Our target is ribosome-binding factor A from Candidatus Kryptonia.

Here is its sequence: MSTFRPQRVASLIKEEVSDIISKVLEHETVGFWTVTDVKVSPDLRYAKIYISIYGDRVTQQNTLRKIDSLKKTIRSRLGSRLRLRFTPEIEFYLDDTLEHVDRINALLKQIENRAKDNSKGDESSGTEDKEG

And here is the starting nanobody, numbered sequentially along the chain: QVQLQESGGGLVQAGGSLRLSCAASGRTFSIDIMAWFRQTPGKEREFVAAINWGGDNTLYADSVKGRLTISRGNAKNTVSLQMNVLKPDDTAVYYCAALDLSGSKPYAYWGQGTQVTVSS

Computed backbone of the complex, before any changes:
Amino acid sequence: MSTFRPQRVASLIKEEVSDIISKVLEHETVGFWTVTDVKVSPDLRYAKIYISIYGDRVTQQNTLRKIDSLKKTIRSRLGSRLRLRFTPEIEFYLDDTLEHVDRINALLKQIENRAKDNSKGDESSGTEDKEG
Amino acid sequence: QVQLQESGGGLVQAGGSLRLSCAASGRTFSIDIMAWFRQTPGKEREFVAAINWGGDNTLYADSVKGRLTISRGNAKNTVSLQMNVLKPDDTAVYYCAALDLSGSKPYAYWGQGTQVTVSS
Repeated sequence: MSTFRPQRVASLIKEEVSDIISKVLEHETVGFWTVTDVKVSPDLRYAKIYISIYGDRVTQQNTLRKIDSLKKTIRSRLGSRLRLRFTPEIEFYLDDTLEHVDRINALLKQIENRAKDNSKGDESSGTEDKEG
Repeated sequence: QVQLQESGGGLVQAGGSLRLSCAASGRTFSIDIMAWFRQTPGKEREFVAAINWGGDNTLYADSVKGRLTISRGNAKNTVSLQMNVLKPDDTAVYYCAALDLSGSKPYAYWGQGTQVTVSS
């Protein structure tokens, strides 16, 4: 019997789920995606997996729909890999922490602009820590 | 805090190959995307390739498709850039970047860069 906290289970899922999704989508044409967060319910029965997807709205919806259509397989492989006594039910969500719009598109564009603006100091990079 | 160390740069003749590597250390849980950028003197730093952290989903700039391949490295917390059929135009300092998308603003950690020089 294990007594994992939801945060620990979420971390385990986040570490493994990107590889699993990549493998189940191996033969599919999808947009560029990444898992940005995983949240697990207090009773450990449910996991929300947040995904940022690069591209226009059509690409984002098509990619999410394909991942969602494979959630049963993804859950099964996750259970096997993590060796949990009970594998949480999983659901996939677009990560829209920005203004509910093209999240990854906005972030990649912003990063490109920051690279241009910050190139003067980026090589040292010691002053850009903002995680507080 | 994330620290990045590139390796594998050098001098190679046109048509040749190089393999770049980037090792991430520190709070690697915050990384969502690993990417390569490059910069030539007098030009802006340009995107080359990206891979989702922990997965195999990739994105490439049009100028490098079919010649450069980003992949997960052999060692934990590493990514690689396989560079084939190199052209003089590929000469640049190549930078590894680790992107954190979880906050309200994206944040990028940068490596020191590694020089790739492609001679005619």

Every structure and outcome you will meet is a computed prediction, and none comes from an assay.

We begin with Y107S, in the binder's CDR3, where the tyrosine only grazes the target's Arg114, Lys130 and Glu131. In this model, Y107S appears to leave the binder worse at binding the target. The serine finds no lasting partner, the pose shifts, and the binder's Leu99 and Leu101 lose the target's Ile111 and Leu107, respectively. Perhaps the ring helps hold the loop in shape. The starting design remains the running best.

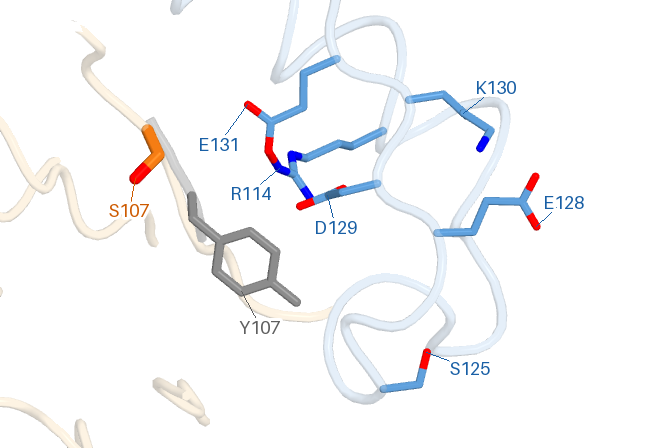
Y107S near the target's Arg114, Lys130 and Glu131, with the old side chain in gray, the new one in orange and target residues in blue. Each close-up shows one of several predicted models, with close polar atoms joined by dashes; only those that persist from model to model count as bonds in the text.

Round two is F29H, in CDR1, where the phenylalanine's backbone hydrogen-bonds to the target's Lys14. Predicted affinity following F29H turns out about the same, and we set the mutation aside. Histidine keeps the bond, which makes sense for a backbone contact. The same two leucine contacts disappear here, so their loss alone probably doesn't explain round one.

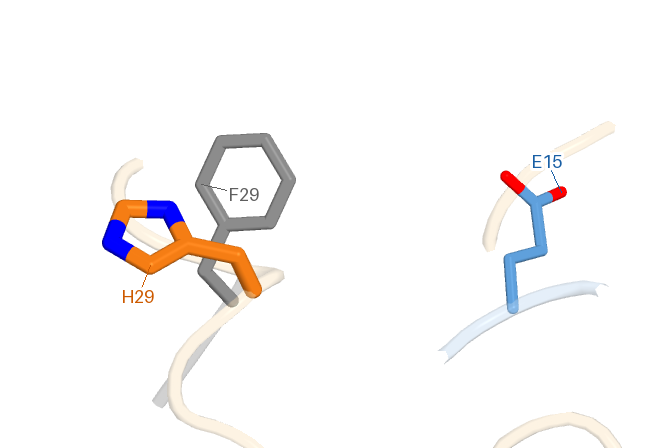
F29H beside the target's Glu15.

Next come G55R and L101R together. Gly55, in CDR2, brushes the target's Ser18, Asp19 and Ser22. Leu101, in CDR3, packs against the target's Thr36, Ile104 and Leu107, and its backbone bonds to Arg103. With both introduced, predicted affinity falls sharply. The binder adopts a different pose, its Arg55 pairing with the target's Asp95 and its Arg101 with Asp96. New salt bridges apparently cannot make up for the original fit, though we can't say which arginine is responsible.

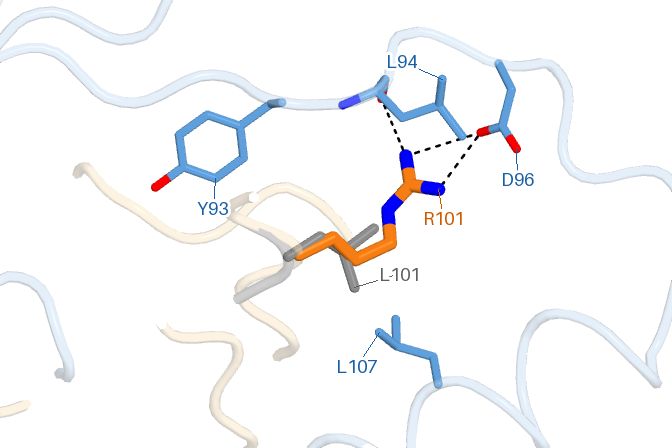
L101R near the target's Tyr93, Leu94, Asp96 and Leu107, with the old binder laid onto the new pose.

Round four returns to the binder's lightly touching Tyr107 with Y107F. When you put this into the binder, predicted affinity holds, and the running best stands. The pose shifts, and phenylalanine makes no stable target contact. Set beside the serine, this suggests that the ring matters and its hydroxyl is dispensable.

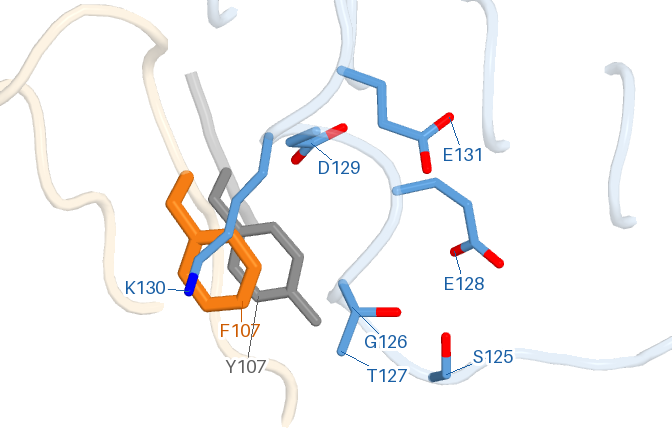
Y107F alongside the target's stretch from Ser125 to Glu131.

Now N52R, in CDR2. Asn52 hydrogen-bonds to the backbone of the target's Trp33 and rests against Trp33 and Thr34, on a strand. In this model, N52R appears to leave the binder far worse at binding. No reliable pose emerges, so we have no new contacts to read. A short amide suits a nearby backbone, and arginine is probably too long for the job.

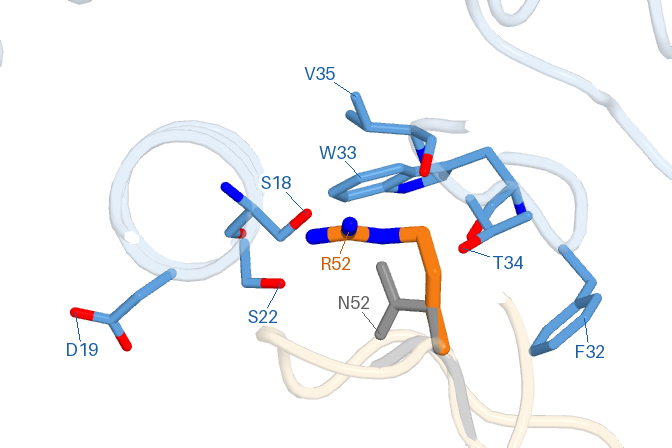
N52R laid onto the earlier pose, near the target's Ser22, Phe32, Trp33 and Thr34.

Round six is I33T, in CDR1, where the isoleucine sits against the target's Phe32 and Thr34. Predicted affinity following I33T turns out much lower. Threonine hardly reaches either residue, the pose shifts, and the binder's framework Arg72 loses its salt bridge to the target's Asp19. Both side chains are branched, but threonine is smaller and more polar, so this spot likely needs hydrophobic bulk.

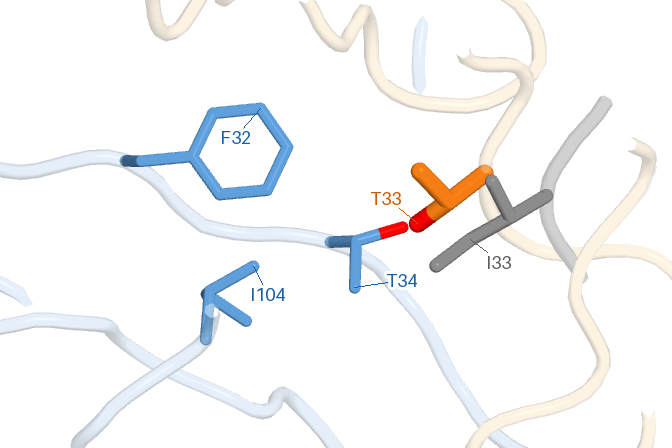
I33T with the target's Phe32, Thr34 and Ile104.

Next door is D32E. The binder's Asp32 forms a salt bridge with the target's Lys14, bonds through its backbone to Thr34 and leans on Thr36. With D32E introduced, predicted affinity falls. Glutamate keeps all three contacts, so they don't explain the drop. The extra carbon may nudge the binder out of place: the pose shifts, gaining framework packing on the target's Leu108 but losing packing on Asp19, Ile111 and Lys116.

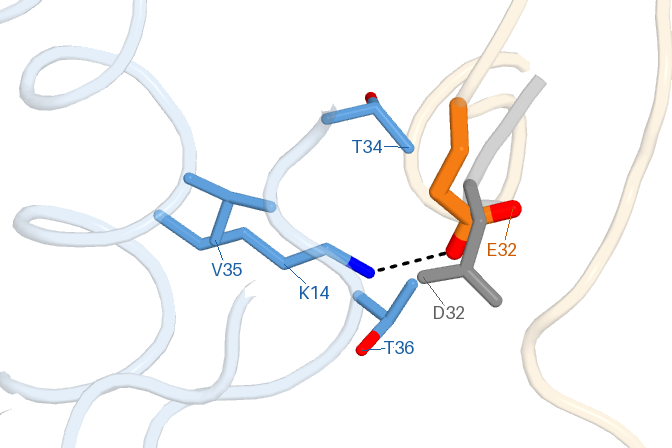
D32E with the target's Lys14, Thr34, Val35 and Thr36.

Round eight pairs D32N, at that same salt-bridging aspartate, with Y109E, at a CDR3 tyrosine that has no regular target partner. When you put these into the binder, predicted affinity rises, and we have a new running best carrying both. The pose shifts. Asn32 gives up the salt bridge, keeps the backbone bond to the target's Thr34 and adds a hydrogen bond to the backbone of Val35. Unlike a carboxylate, an amide can donate a hydrogen bond, which may suit this strand. Glu109 has no lasting contact, but neither mutation is tested alone, so we can't divide the credit.

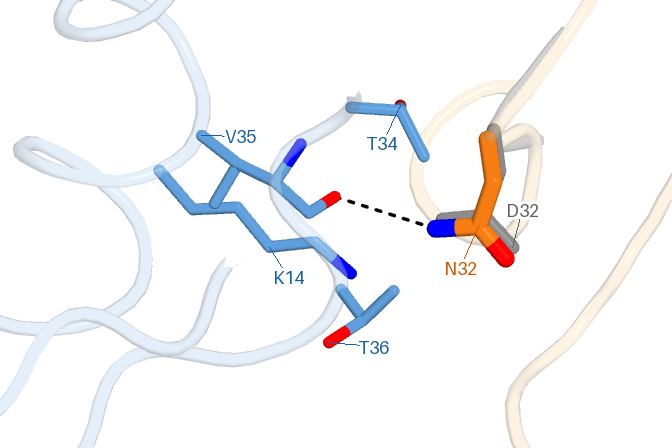
D32N with the target's Lys14, Thr34, Val35 and Thr36.

On that new background we try N57V, in CDR2. Asn57 lies against the target's Phe32 and Trp33 and hydrogen-bonds to the Trp33 backbone. In this model, N57V appears to leave the binder much worse at binding. The prediction cannot place the binder with confidence. Valine's side chain cannot hydrogen-bond, so the likely cost is a lost link to the strand.

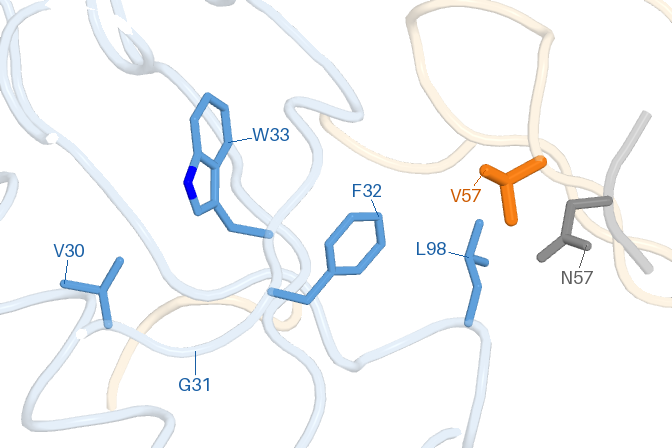
N57V near the target's Val30, Gly31, Phe32 and Trp33.

Round ten is A108P, in CDR3, where the alanine just skims the target's Ile111. Predicted affinity following A108P turns out higher, and the proline joins the running best. It packs against the target's Leu107, and as the pose shifts, the binder's Ile33 reaches Ile104 and Leu107, while its framework Phe37 also meets Leu107. The binder's Phe29 lets go of the target's Glu15. Proline restricts the backbone and offers a nonpolar ring, so it may both steady the loop and seat the binder on this helix's hydrophobic face.

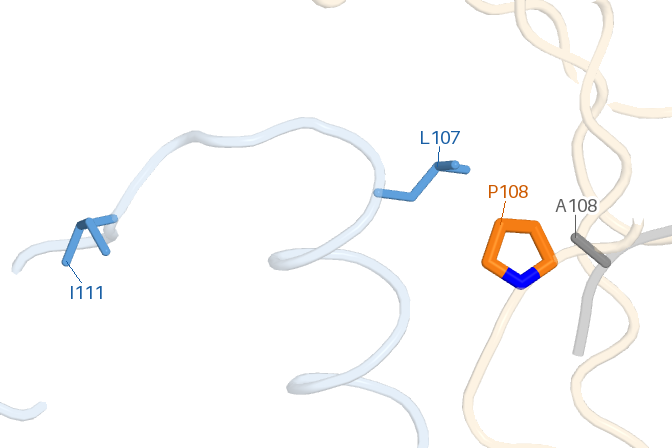
A108P with the target's Leu107 and Ile111.

Then N52K with L101N. In the running best, Asn52 still bonds to the target's Trp33 backbone and touches Thr34. Leu101 now nestles against the target's His100, Arg103 and Ile104, with backbone bonds to the first two. With the pair introduced, predicted affinity falls steeply, and there is no trustworthy pose. Lysine may be too long, as we suspected of arginine, and asparagine may be too polar to replace the leucine. Either could be enough.

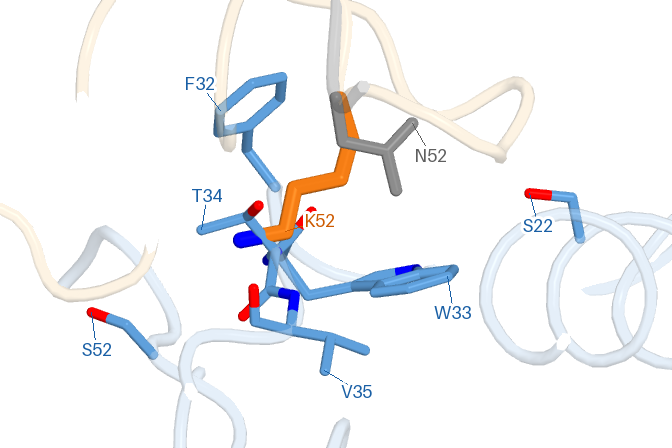
N52K laid onto the earlier pose, near the target's Phe32, Trp33, Thr34 and Val35.

Round twelve is G54N, in CDR2, where the glycine makes a backbone-to-backbone hydrogen bond with the target's Asp19. When you put G54N into the binder, predicted affinity drops a long way. That bond survives and a few contacts appear elsewhere, but the binder's Asn57 comes off the target's Phe32, and its Arg72 loses the Asp19 salt bridge. My inference is that a turn this close to the target's helix has little room for a side chain.

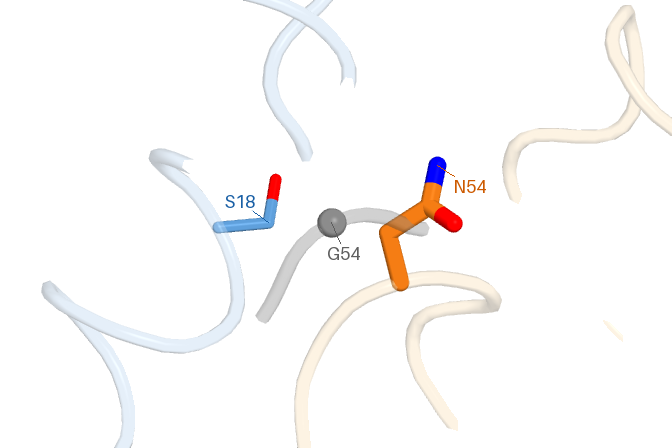
G54N beside the target's Ser18.

Now G54E and N57Q, changing both the glycine at the target's Asp19 and the asparagine at its Phe32 and Trp33. In this model, the pair appears to leave the binder far worse at binding, with no dependable pose. Glutamate would bring bulk and negative charge near an aspartate, while glutamine may carry its amide past the backbone partner. We can't separate the two effects.

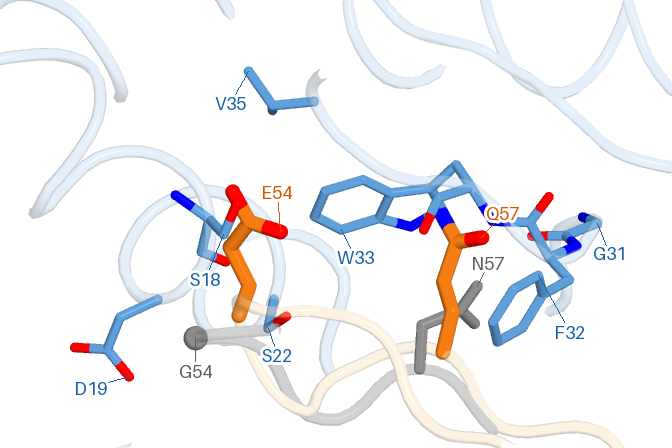
G54E and N57Q laid onto the earlier pose, near the target's Asp19, Ser22, Phe32 and Trp33.

Round fourteen combines N57V, at the same strand-binding asparagine, with G103Q, at a CDR3 glycine whose backbone bonds to the target's Arg103. Predicted affinity following these mutations turns out much lower. Val57 still touches the target's Phe32 but has no bond to Trp33, and Gln103 holds nothing consistently. The pose shifts, and the binder's Ile33 and Phe37 leave the target's Leu107. N57V has already done badly alone, so we learn little about the glutamine.

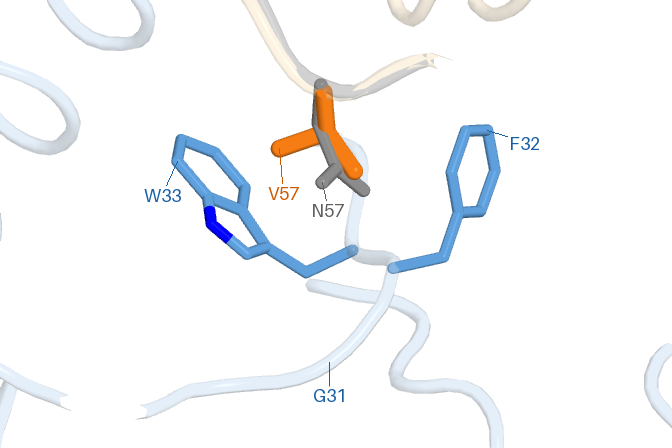
N57V with the target's Gly31, Phe32 and Trp33, the old binder laid onto the new pose.

Next are N57L and L101D, replacing that asparagine again, along with the leucine against the target's His100, Arg103 and Ile104. With these introduced, predicted affinity plunges, and the binder's placement is uncertain. Leucine, like valine, cannot supply the side-chain hydrogen bond, and aspartate would put a charge beside the target's nonpolar Ile104. Both are plausible causes.

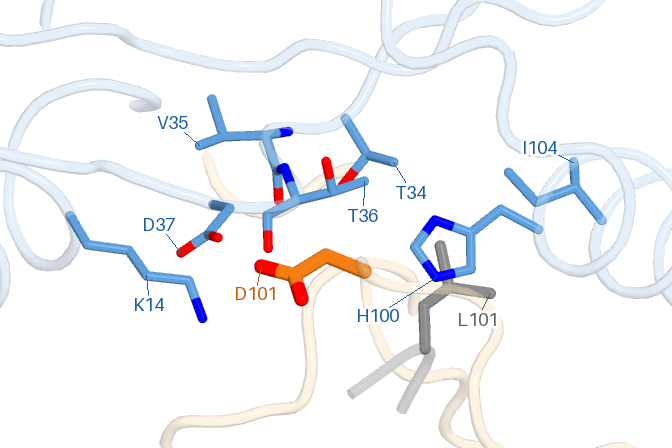
L101D laid onto the earlier pose, near the target's Thr36, Asp37, His100 and Ile104.

Round sixteen is D56Y, in CDR2. Asp56 bonds through its backbone to the target's Ser22 and sits near the like-charged Asp19. When you put D56Y into the binder, predicted affinity holds about level, so the mutation is not carried forward. Tyrosine keeps the bond, removes the like-charge pairing and lies against the target's Ser22 and Lys23. That looks attractive, and the contacts don't tell us why it brings no clear gain.

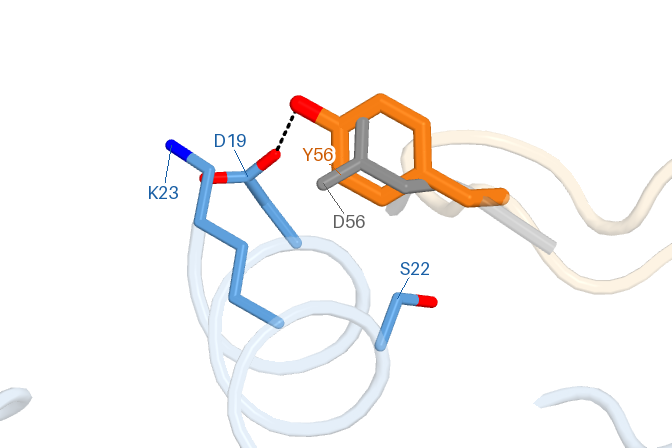
D56Y with the target's Asp19, Ser22 and Lys23.

Now N52Q, which lengthens by one carbon the asparagine bonded to the target's Trp33 backbone. In this model, N52Q appears to leave the binder far worse at binding. Glutamine packs against the target's Trp33 and Thr34, but its hydrogen bond goes to Ser18 instead. The amide is the same, so reach seems to be what counts.

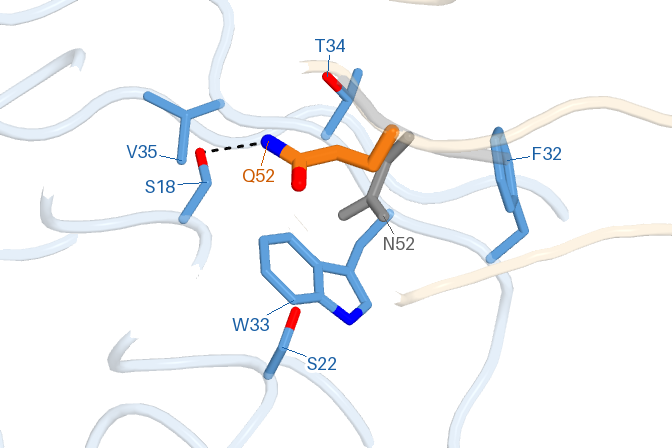
N52Q with the target's Ser18, Trp33 and Thr34.

Round eighteen revisits N52R, removing the same link to the target's Trp33, this time from the current running best. Predicted affinity following N52R turns out much lower. Arginine bonds to the target's Ser22 and lies across Phe32, Trp33 and Thr34, while the pose shifts and the binder's Ile33 and Ala50 lose packing on Thr34 and Phe32, respectively. Again, a longer side chain seems to overshoot the backbone.

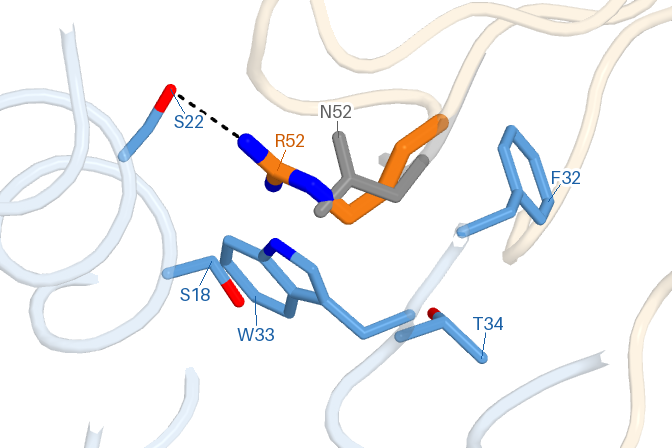
N52R with the target's Ser22, Phe32, Trp33 and Thr34.

So the best design overall is the one from round ten, carrying D32N, A108P and Y109E. Its interface is confidently modelled, and it is predicted to bind far better than the starting nanobody.

Here is its sequence: QVQLQESGGGLVQAGGSLRLSCAASGRTFSINIMAWFRQTPGKEREFVAAINWGGDNTLYADSVKGRLTISRGNAKNTVSLQMNVLKPDDTAVYYCAALDLSGSKPYPEWGQGTQVTVSS

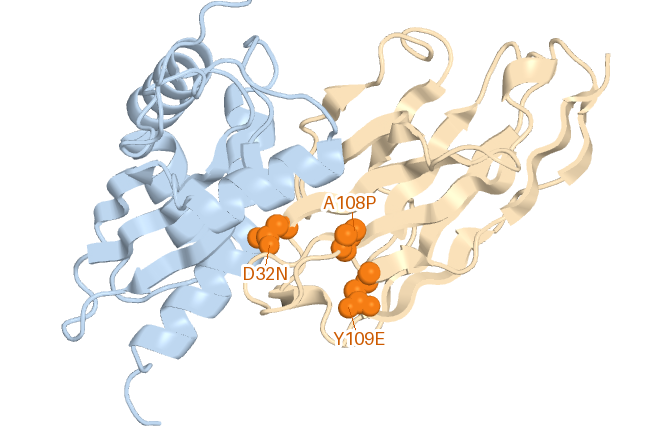
The final complex, with the target in pale blue, the binder in pale orange and the side chains that differ from the start as orange spheres.

What does this target want from a binder? First, the predictions favor short amides that hydrogen-bond to its backbone: the binder's Asn52 and Asn57 at the target's Trp33 and, less certainly, Asn32 at Val35. They also favor keeping the binder's Gly54 against the target's Asp19, with Arg72 supplying a salt bridge there.

Second, they favor nonpolar packing. The binder's Ile33 spans the target's Phe32, Thr34, Ile104 and Leu107, and its Pro108 adds to the cover on Leu107. Leucine looks like the safe choice at binder position 101, although it is never changed alone. An aromatic ring is preferred at binder position 107, while positions 29 and 56 tolerate the substitutions tried.

What the predictions discourage is a longer side chain at binder position 52 or 32, a purely hydrophobic one at 57, added bulk at 54, and a small polar one at 33 or 107. Against this target, they favor side chains of the right length for the strand and hydrophobic cover for the helix beside it.